Side-chain replacements in a minibinder against a TPM domain protein

The starting design was a 90-residue minibinder that laid its first strand alongside a strand of the target, a TPM domain-containing protein from Verrucomicrobiota. All structures and binding effects here are computed estimates that would need confirming at the bench.

Target sequence: MSVFSSSPKIDHATVVAAIAAAEQRTSGEIRVVVAKDKVADPVVAAKAHFERLGMTATIERNGVLIYLAPASRAFAVIGDTAIHEKCGESFWKLTAAAMELRFKQGEFTDGLVLGIEKAAAVLAENFPRQPDDRDELPNTVEEA

Starting binder: MIYVALVFSEDDPVGRFVARRAIEEVRRLEEEGSAAGLRFNIHRESTESGPFLIIGLYVEDDEDEEAERRLREFLRELERLREEEERRRQ

A model of the two together, with the target as the first chain:
């Protein structure tokens, strides 16, 4: 029995709340996109969403996209240039590992929330939110 | 940097077939020195729902167009194999 189904149930309000909470801790922007259908090239799709959402327009170059494609049994995490430069490889390992554990059990909402929280913890240490910071991008989760 | 994870249930015959082929391709790329810029992380998890194989693929330098091309080709090849095996078993 596959843990990745073509019709996953994701609680958008819960994920949006997790993003909002994470962004109170950091100047980094976190966005989530969930693909509704099978995607032939998850890398191209994730990069297209990263650009479409304006995530390369942040001043600190610290945007993070979590792209989940359940029908393709894959997910991708894309970070702008400052993520690797300042956070190093541990960002990817901690964030990906947290999500992998939940996704393989079909727990997509929990996986996304946990991934956001792990990303936020690393981002908060390297890009703490300043008193006059403002969100540069809308806080949303999208299905495409 | 781009990180992609593929998750395979080892109790799924199609997934097990594709996962085996994926591991063989990783080893081939590493032996031939053809994986430059594309990195791999393979691990197995045992769970109450059964064993899973996870293959992580990543490119540290997102300006390395060749490494990204290899990542996309790898993913595309595995998807083709999965589709063919699913058809064979229908």

Backbone hydrogen bonds joined binder Tyr3 to target Val77 and binder Ala5 to target Phe75. On one side of this pairing, the binder's sheet met the target's helical residues Trp92, Ala96, Glu100 and Lys104. On the other, its second helix lay over target Asp41, Val43, Val44 and Lys47. Each step below changed the parent, meaning the best binder up to that point.

Step 1. A5L changed a first-strand alanine that paired with target Phe75 and rested against both that residue and Glu100. All told, the A5L variant was predicted to bind the target more weakly. It had no dependable pose, so new contacts could not be read. Leucine was probably too large for a spot where the two backbones must come close.

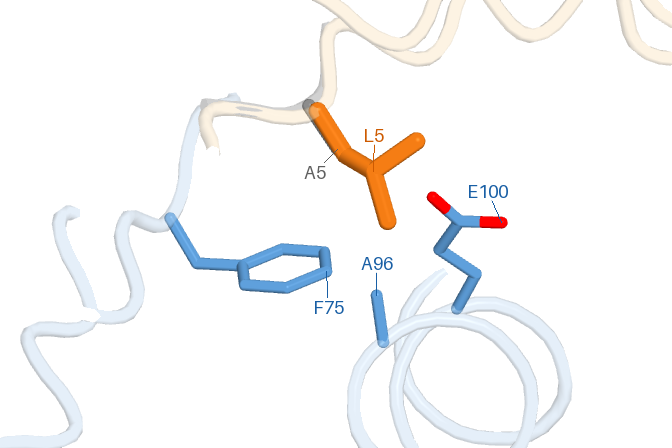
A5L overlaid on the parent's pose near target Phe75, Ala96 and Glu100, with the old side chain gray, the new one orange and target residues blue. In every panel, a dashed line is a polar contact in that particular model; a bond that most other predictions lack is treated as absent in the text.

Step 2. Y3V/E68R/R72E changed Tyr3, which touched target Ala96 and hydrogen-bonded to Glu100, and two second-helix residues, Glu68 and Arg72, salt-bridged to target Lys47 and Asp41 respectively. Computed binding after these replacements was weaker, with no reliable placement. Both reversals put like charges where opposites had been, which may have hurt, but the three effects could not be separated.

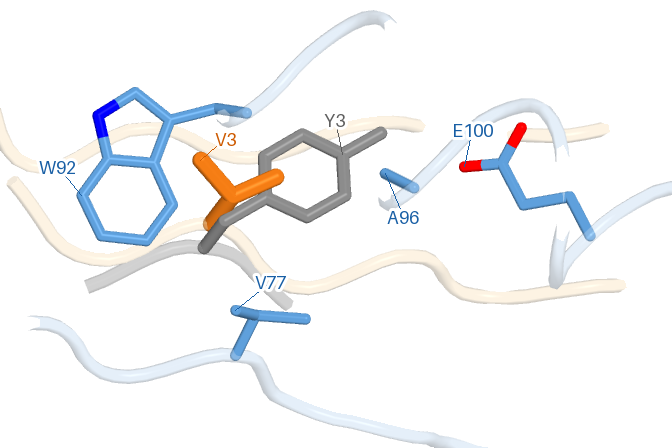
Y3V overlaid on the parent's pose, with target Val77, Trp92, Ala96 and Glu100.

Step 3. A5H/F52L altered the alanine facing target Phe75 and a third-strand phenylalanine lying against target Val3 and Lys104. With this pair, engagement with the target was expected to be impaired, and the binder found no convincing pose. Histidine may have crowded position 5, although the smaller side chain at 52 could also have contributed.

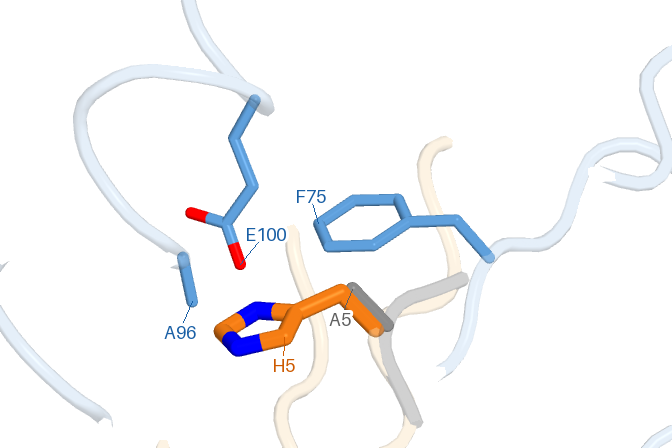
A5H overlaid on the parent's pose, beside target Phe75, Ala96 and Glu100.

Step 4. V7I added one carbon to a first-strand valine that touched target Phe4 and Lys104. Overall, the variant was predicted to bind much more strongly, and it became the parent. Ile7 kept both contacts, reached target Phe75 and formed a backbone hydrogen bond with target Arg73. Elsewhere, binder Tyr58 switched its hydrogen bond from target Glu89 to Trp92. Isoleucine suits strands, and it likely filled a hydrophobic gap while extending the pairing.

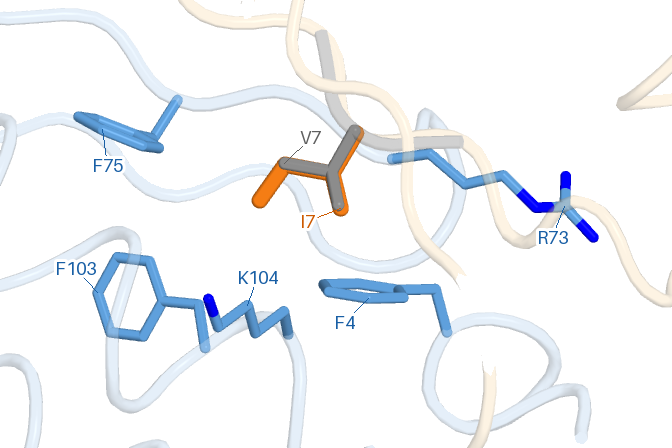
V7I among target Phe4, Arg73, Phe75, Phe103 and Lys104.

Step 5. S49Q/I54R replaced a loop serine that grazed target Gln105 and a third-strand isoleucine resting on target Glu100. Modelled binding afterwards was much weaker. Gln49 hydrogen-bonded to Gln105 and Arg54 formed a salt bridge with Glu100, but binder Tyr3 and Ala5 lost their interactions with that glutamate. The new polar pairs may have come at the expense of the first strand's fit.

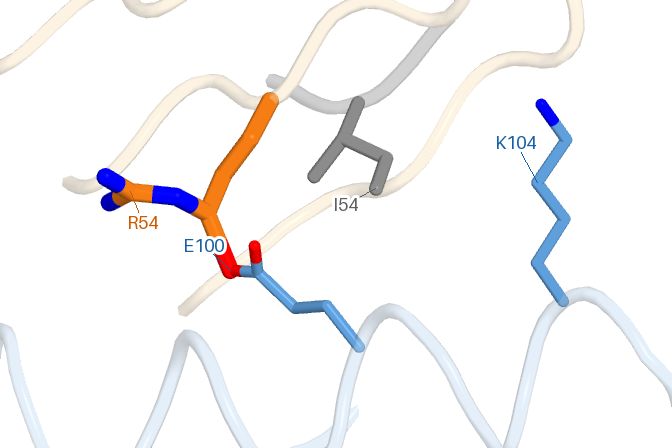
I54R with target Glu100 and Lys104.

Step 6. T47E/E79D/E86F changed loop residue Thr47, which lay on target Lys104, and two second-helix glutamates near target Lys38: Glu79 in a salt bridge and Glu86 in only glancing contact. Engagement was predicted to suffer, so the parent stayed. Asp79 kept the bridge, but neither Glu47 nor Phe86 made a lasting contact. Binder Tyr3 and Ile7 also came off target Phe75, suggesting a looser core.

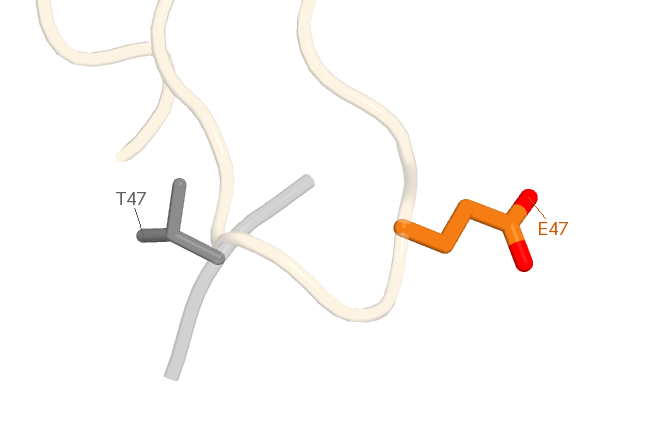
T47E, with the old binder overlaid on the new pose and no target residue near enough to draw.

Step 7. Y3V/S49K replaced the tyrosine that touched target Phe75, Ala96 and Glu100, together with the serine skimming target Gln105. In all, the variant was computed to bind far more weakly. Val3 kept the backbone pairing and touched target Trp92, while Lys49 hydrogen-bonded to the backbone of Gln105. Binder positions 3, 5 and 54 all lost hold of target Glu100, which may explain the drop, though neither replacement could be singled out.

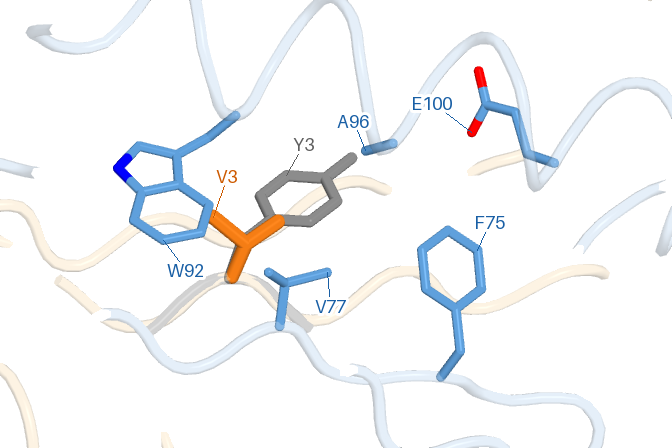
Y3V with target Phe75, Val77, Trp92, Ala96 and Glu100.

Step 8. V4L/G56R/Y58F changed Val4, which only brushed target Val43, Phe75 and Ala76; Gly56, which had no steady partner; and Tyr58, which touched target Glu89 and hydrogen-bonded to Trp92. Predicted binding after these replacements was stronger, and all three were carried forward. Leu4 settled on target Pro42 and Val43, Arg56 formed a salt bridge with target Glu100, and Phe58 stayed on Trp92 without the hydroxyl. Added nonpolar packing and a new charge pair were both plausible contributors.

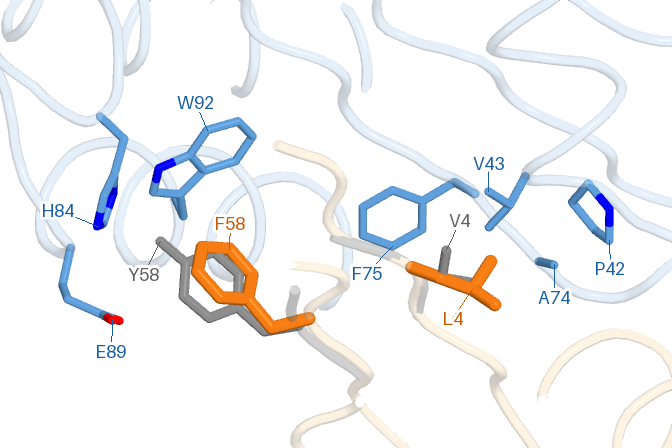
V4L and Y58F, with target Pro42, Val43, Phe75, His84, Glu89 and Trp92.

Step 9. S49R lengthened the loop serine at the fringe of target Gln105. With this replacement, engagement was expected to be about preserved, and the parent was kept. Arg49 lay against Gln105, but a flexible side chain at the edge of the interface probably gained little from the touch.

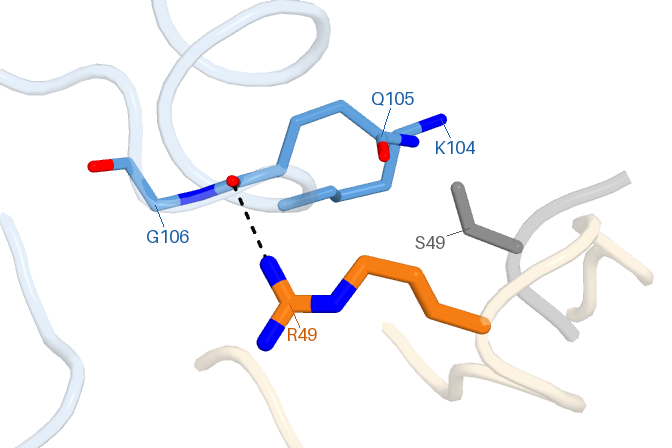
S49R near target Lys104, Gln105 and Gly106.

Step 10. R39E/E68L changed two salt-bridging residues, second-strand Arg39 paired with target Glu89 and second-helix Glu68 paired with target Lys47. Taken together, they were predicted to make the binder hold more strongly, and this became the parent. Glu39 had no steady partner, Leu68 just grazed target Val43 and Lys47, and binder Ile7 regained the contact with target Lys104 it had lost in step 8. The contacts did not really explain the gain, though the two bridges were evidently dispensable.

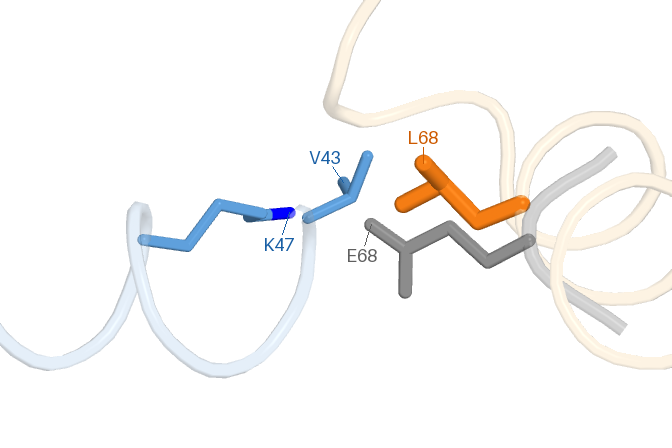
E68L beside target Val43 and Lys47.

Step 11. A5F put an aromatic ring in place of the alanine paired with and resting on target Phe75. Binding after A5F was computed to be much weaker. Phe5 kept the backbone bond and touched target Phe75, Ala96 and Glu100, but binder Tyr3 lost Phe75 and Glu100, and Ile7 lost Lys104. The ring apparently made room by displacing its neighbors, again pointing to limited space at position 5.

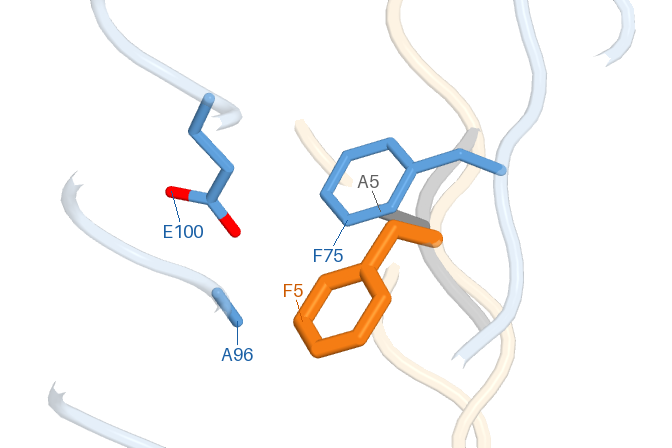
A5F against target Phe75, Ala96 and Glu100.

Step 12. Y3A/L4V/L71H changed Tyr3, by now touching target Phe75, Val77, Trp92, Ala96 and Glu100; Leu4, on target Pro42 and Val43; and second-helix Leu71, also on Val43. Engagement was predicted to be badly impaired, and no trustworthy pose emerged. Stripping nonpolar surface from both faces of the strand while putting a polar ring by Val43 may have been too much at once.

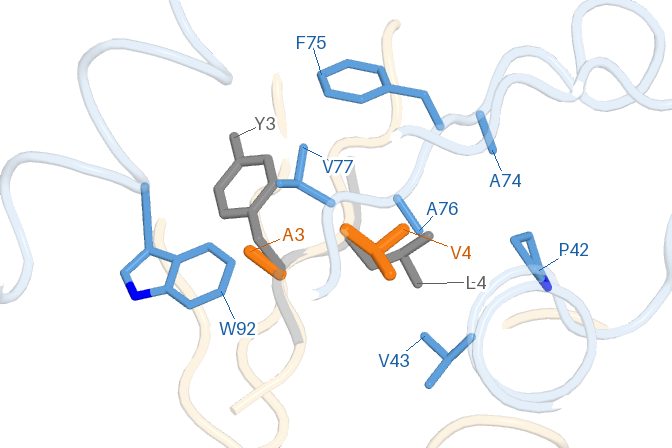
Y3A and L4V, with target Pro42, Val43, Phe75, Val77 and Trp92.

Step 13. L4V/R72E shortened the leucine on target Pro42 and Val43 and reversed the charge of the arginine lying on target Asp41. All told, the variant was predicted to bind about the same, and it was not adopted. Val4 kept only Val43, while Glu72 touched target Val44 and formed a salt bridge with target Lys47. With both acidic and basic partners nearby, position 72 seemed able to take either charge, although a gain and a loss could have cancelled.

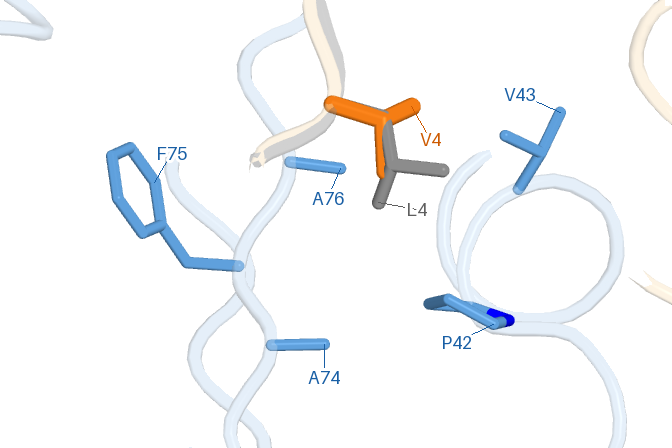
L4V near target Pro42, Val43, Ala74, Phe75 and Ala76.

Step 14. Y3V/I7Q replaced the tyrosine reaching from target Trp92 to Glu100 and the isoleucine nestled against target Phe4, Phe75 and Lys104. Modelled binding was much weaker. Both backbone bonds survived, but Val3 touched only target Val77 and Ala96, and Gln7 lost both phenylalanines. A polar amide was likely a poor match for that aromatic patch.

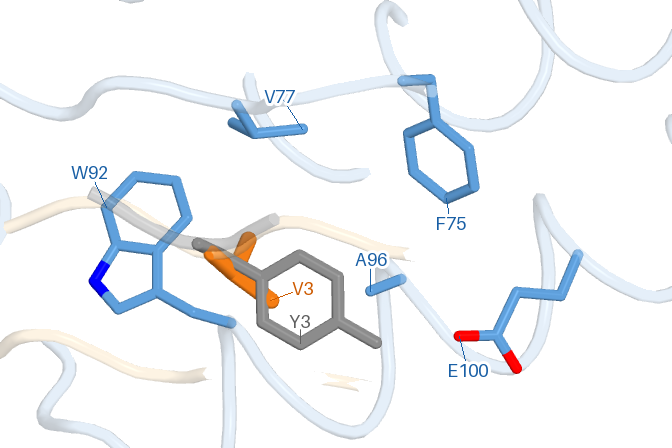
Y3V surrounded by target Phe75, Val77, Trp92, Ala96 and Glu100.

Step 15. Y3V/F58W/L75E changed the same tyrosine, along with Phe58 on target Trp92 and second-helix Leu75 on target Asp41. With these three, engagement was expected to be severely impaired. Val3 again touched target Val77 and Ala96, and Trp58 spread over target His84, Glu89, Trp92 and Lys93. Glu75 hydrogen-bonded to the backbone of target Val43 but sat close to Asp41, and binder Leu4 lost target Pro42. Repulsion between the acids, or the tryptophan's bulk, could have outweighed the added contacts.

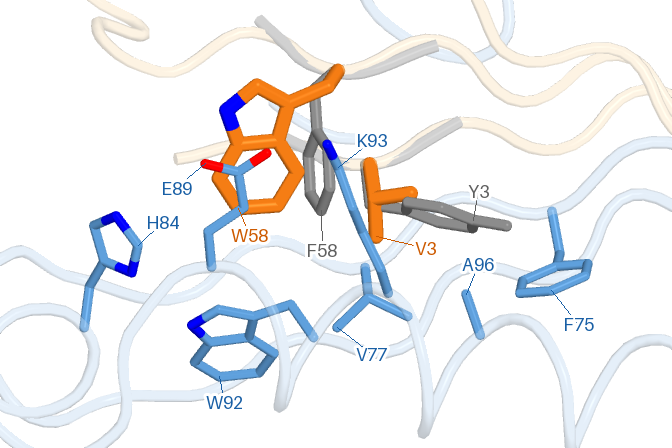
Y3V and F58W, with target Phe75, Val77, His84, Glu89, Trp92, Lys93 and Ala96.

Step 16. Y3V was made alone, removing the ring that touched target Phe75, Val77, Trp92 and Ala96 and its hydrogen bond to Glu100. On balance, the variant was predicted to bind about as well as the parent, which stayed. Val3 kept the backbone bond and contacts with Val77 and Trp92, while binder Ala5 picked up Glu100. A smaller, strand-favoring residue apparently sufficed. The losses in steps 14 and 15 therefore probably came from the accompanying replacements or their combination with Y3V.

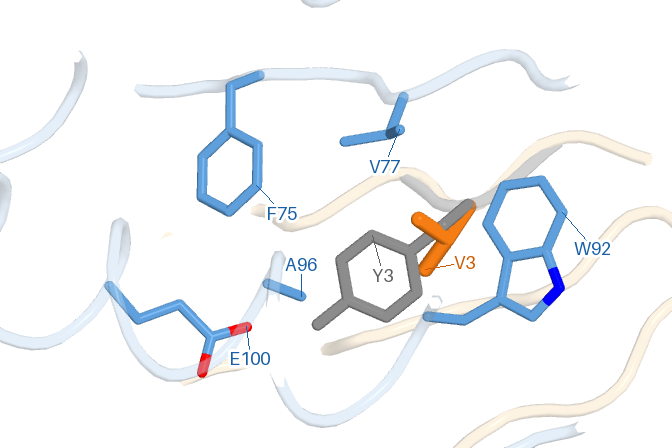
The lone Y3V replacement, with target Phe75, Val77, Trp92, Ala96 and Glu100.

Step 17. L4V/A5P/F58Y changed the leucine on target Pro42 and Val43, the alanine paired with target Phe75, and the phenylalanine on target Trp92. Computed binding afterwards was far weaker, with no credible pose. Val4 and Tyr58 had both appeared in well-placed designs, leaving proline as the main suspect. It lacks a backbone NH and fits poorly within a paired strand.

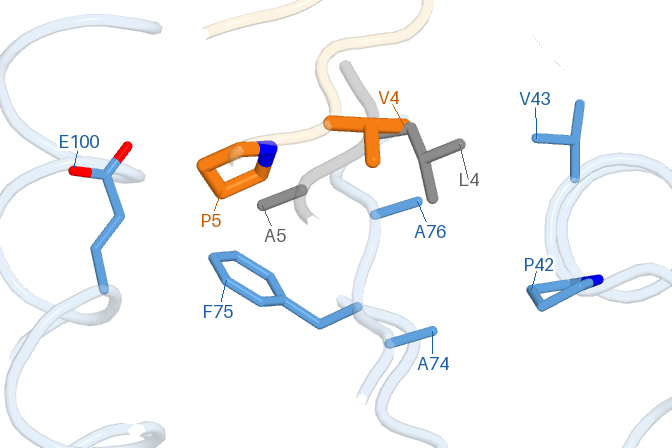
A5P and L4V, with target Pro42, Val43, Phe75, Ala76 and Glu100.

The best design overall was the parent from step 10, carrying V4L/V7I/R39E/G56R/Y58F/E68L. It had a confidently modelled interface and was predicted to bind much more strongly than the starting design.

Final binder: MIYLALIFSEDDPVGRFVARRAIEEVRRLEEEGSAAGLEFNIHRESTESGPFLIIRLFVEDDEDEEALRRLREFLRELERLREEEERRRQ

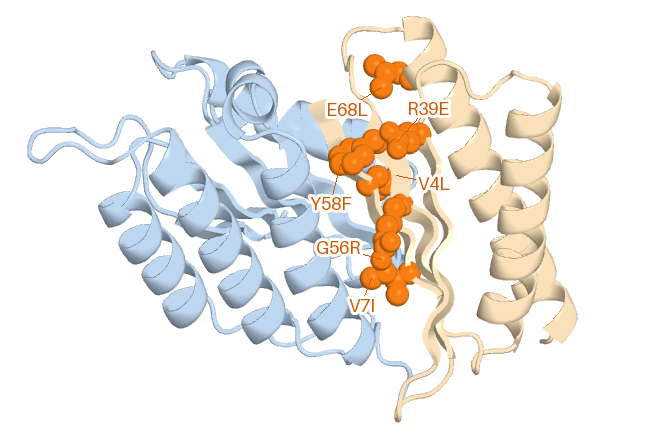
The whole final complex, with the target pale blue, the binder pale orange and the side chains that differ from the start shown as orange spheres.

For this target, the predictions favored an unbroken binder strand, with positions 1, 3, 5 and 7 paired to the backbone of target Gly79, Val77, Phe75 and Arg73. Isoleucine at 7, against target Phe4 and Phe75, gave the clearest single gain. Position 5 did best as alanine, while position 3 accepted tyrosine or, in the final background, valine.

Around that strand, the favored design had leucines at binder positions 4 and 71 on target Val43, phenylalanine at 58 on target Trp92, and isoleucine at 54 and arginine at 56 meeting target Glu100. Most of these were tested only in combination, so their individual worth was less certain.

The predictions argued against bulk or proline at 5 and, more tentatively, against a polar residue at 7, arginine at 54, or an acid at 75 beside target Asp41. Extra contacts and peripheral salt bridges were poor guides on their own, and additions tended to fare badly when they disturbed the fit of the paired strand.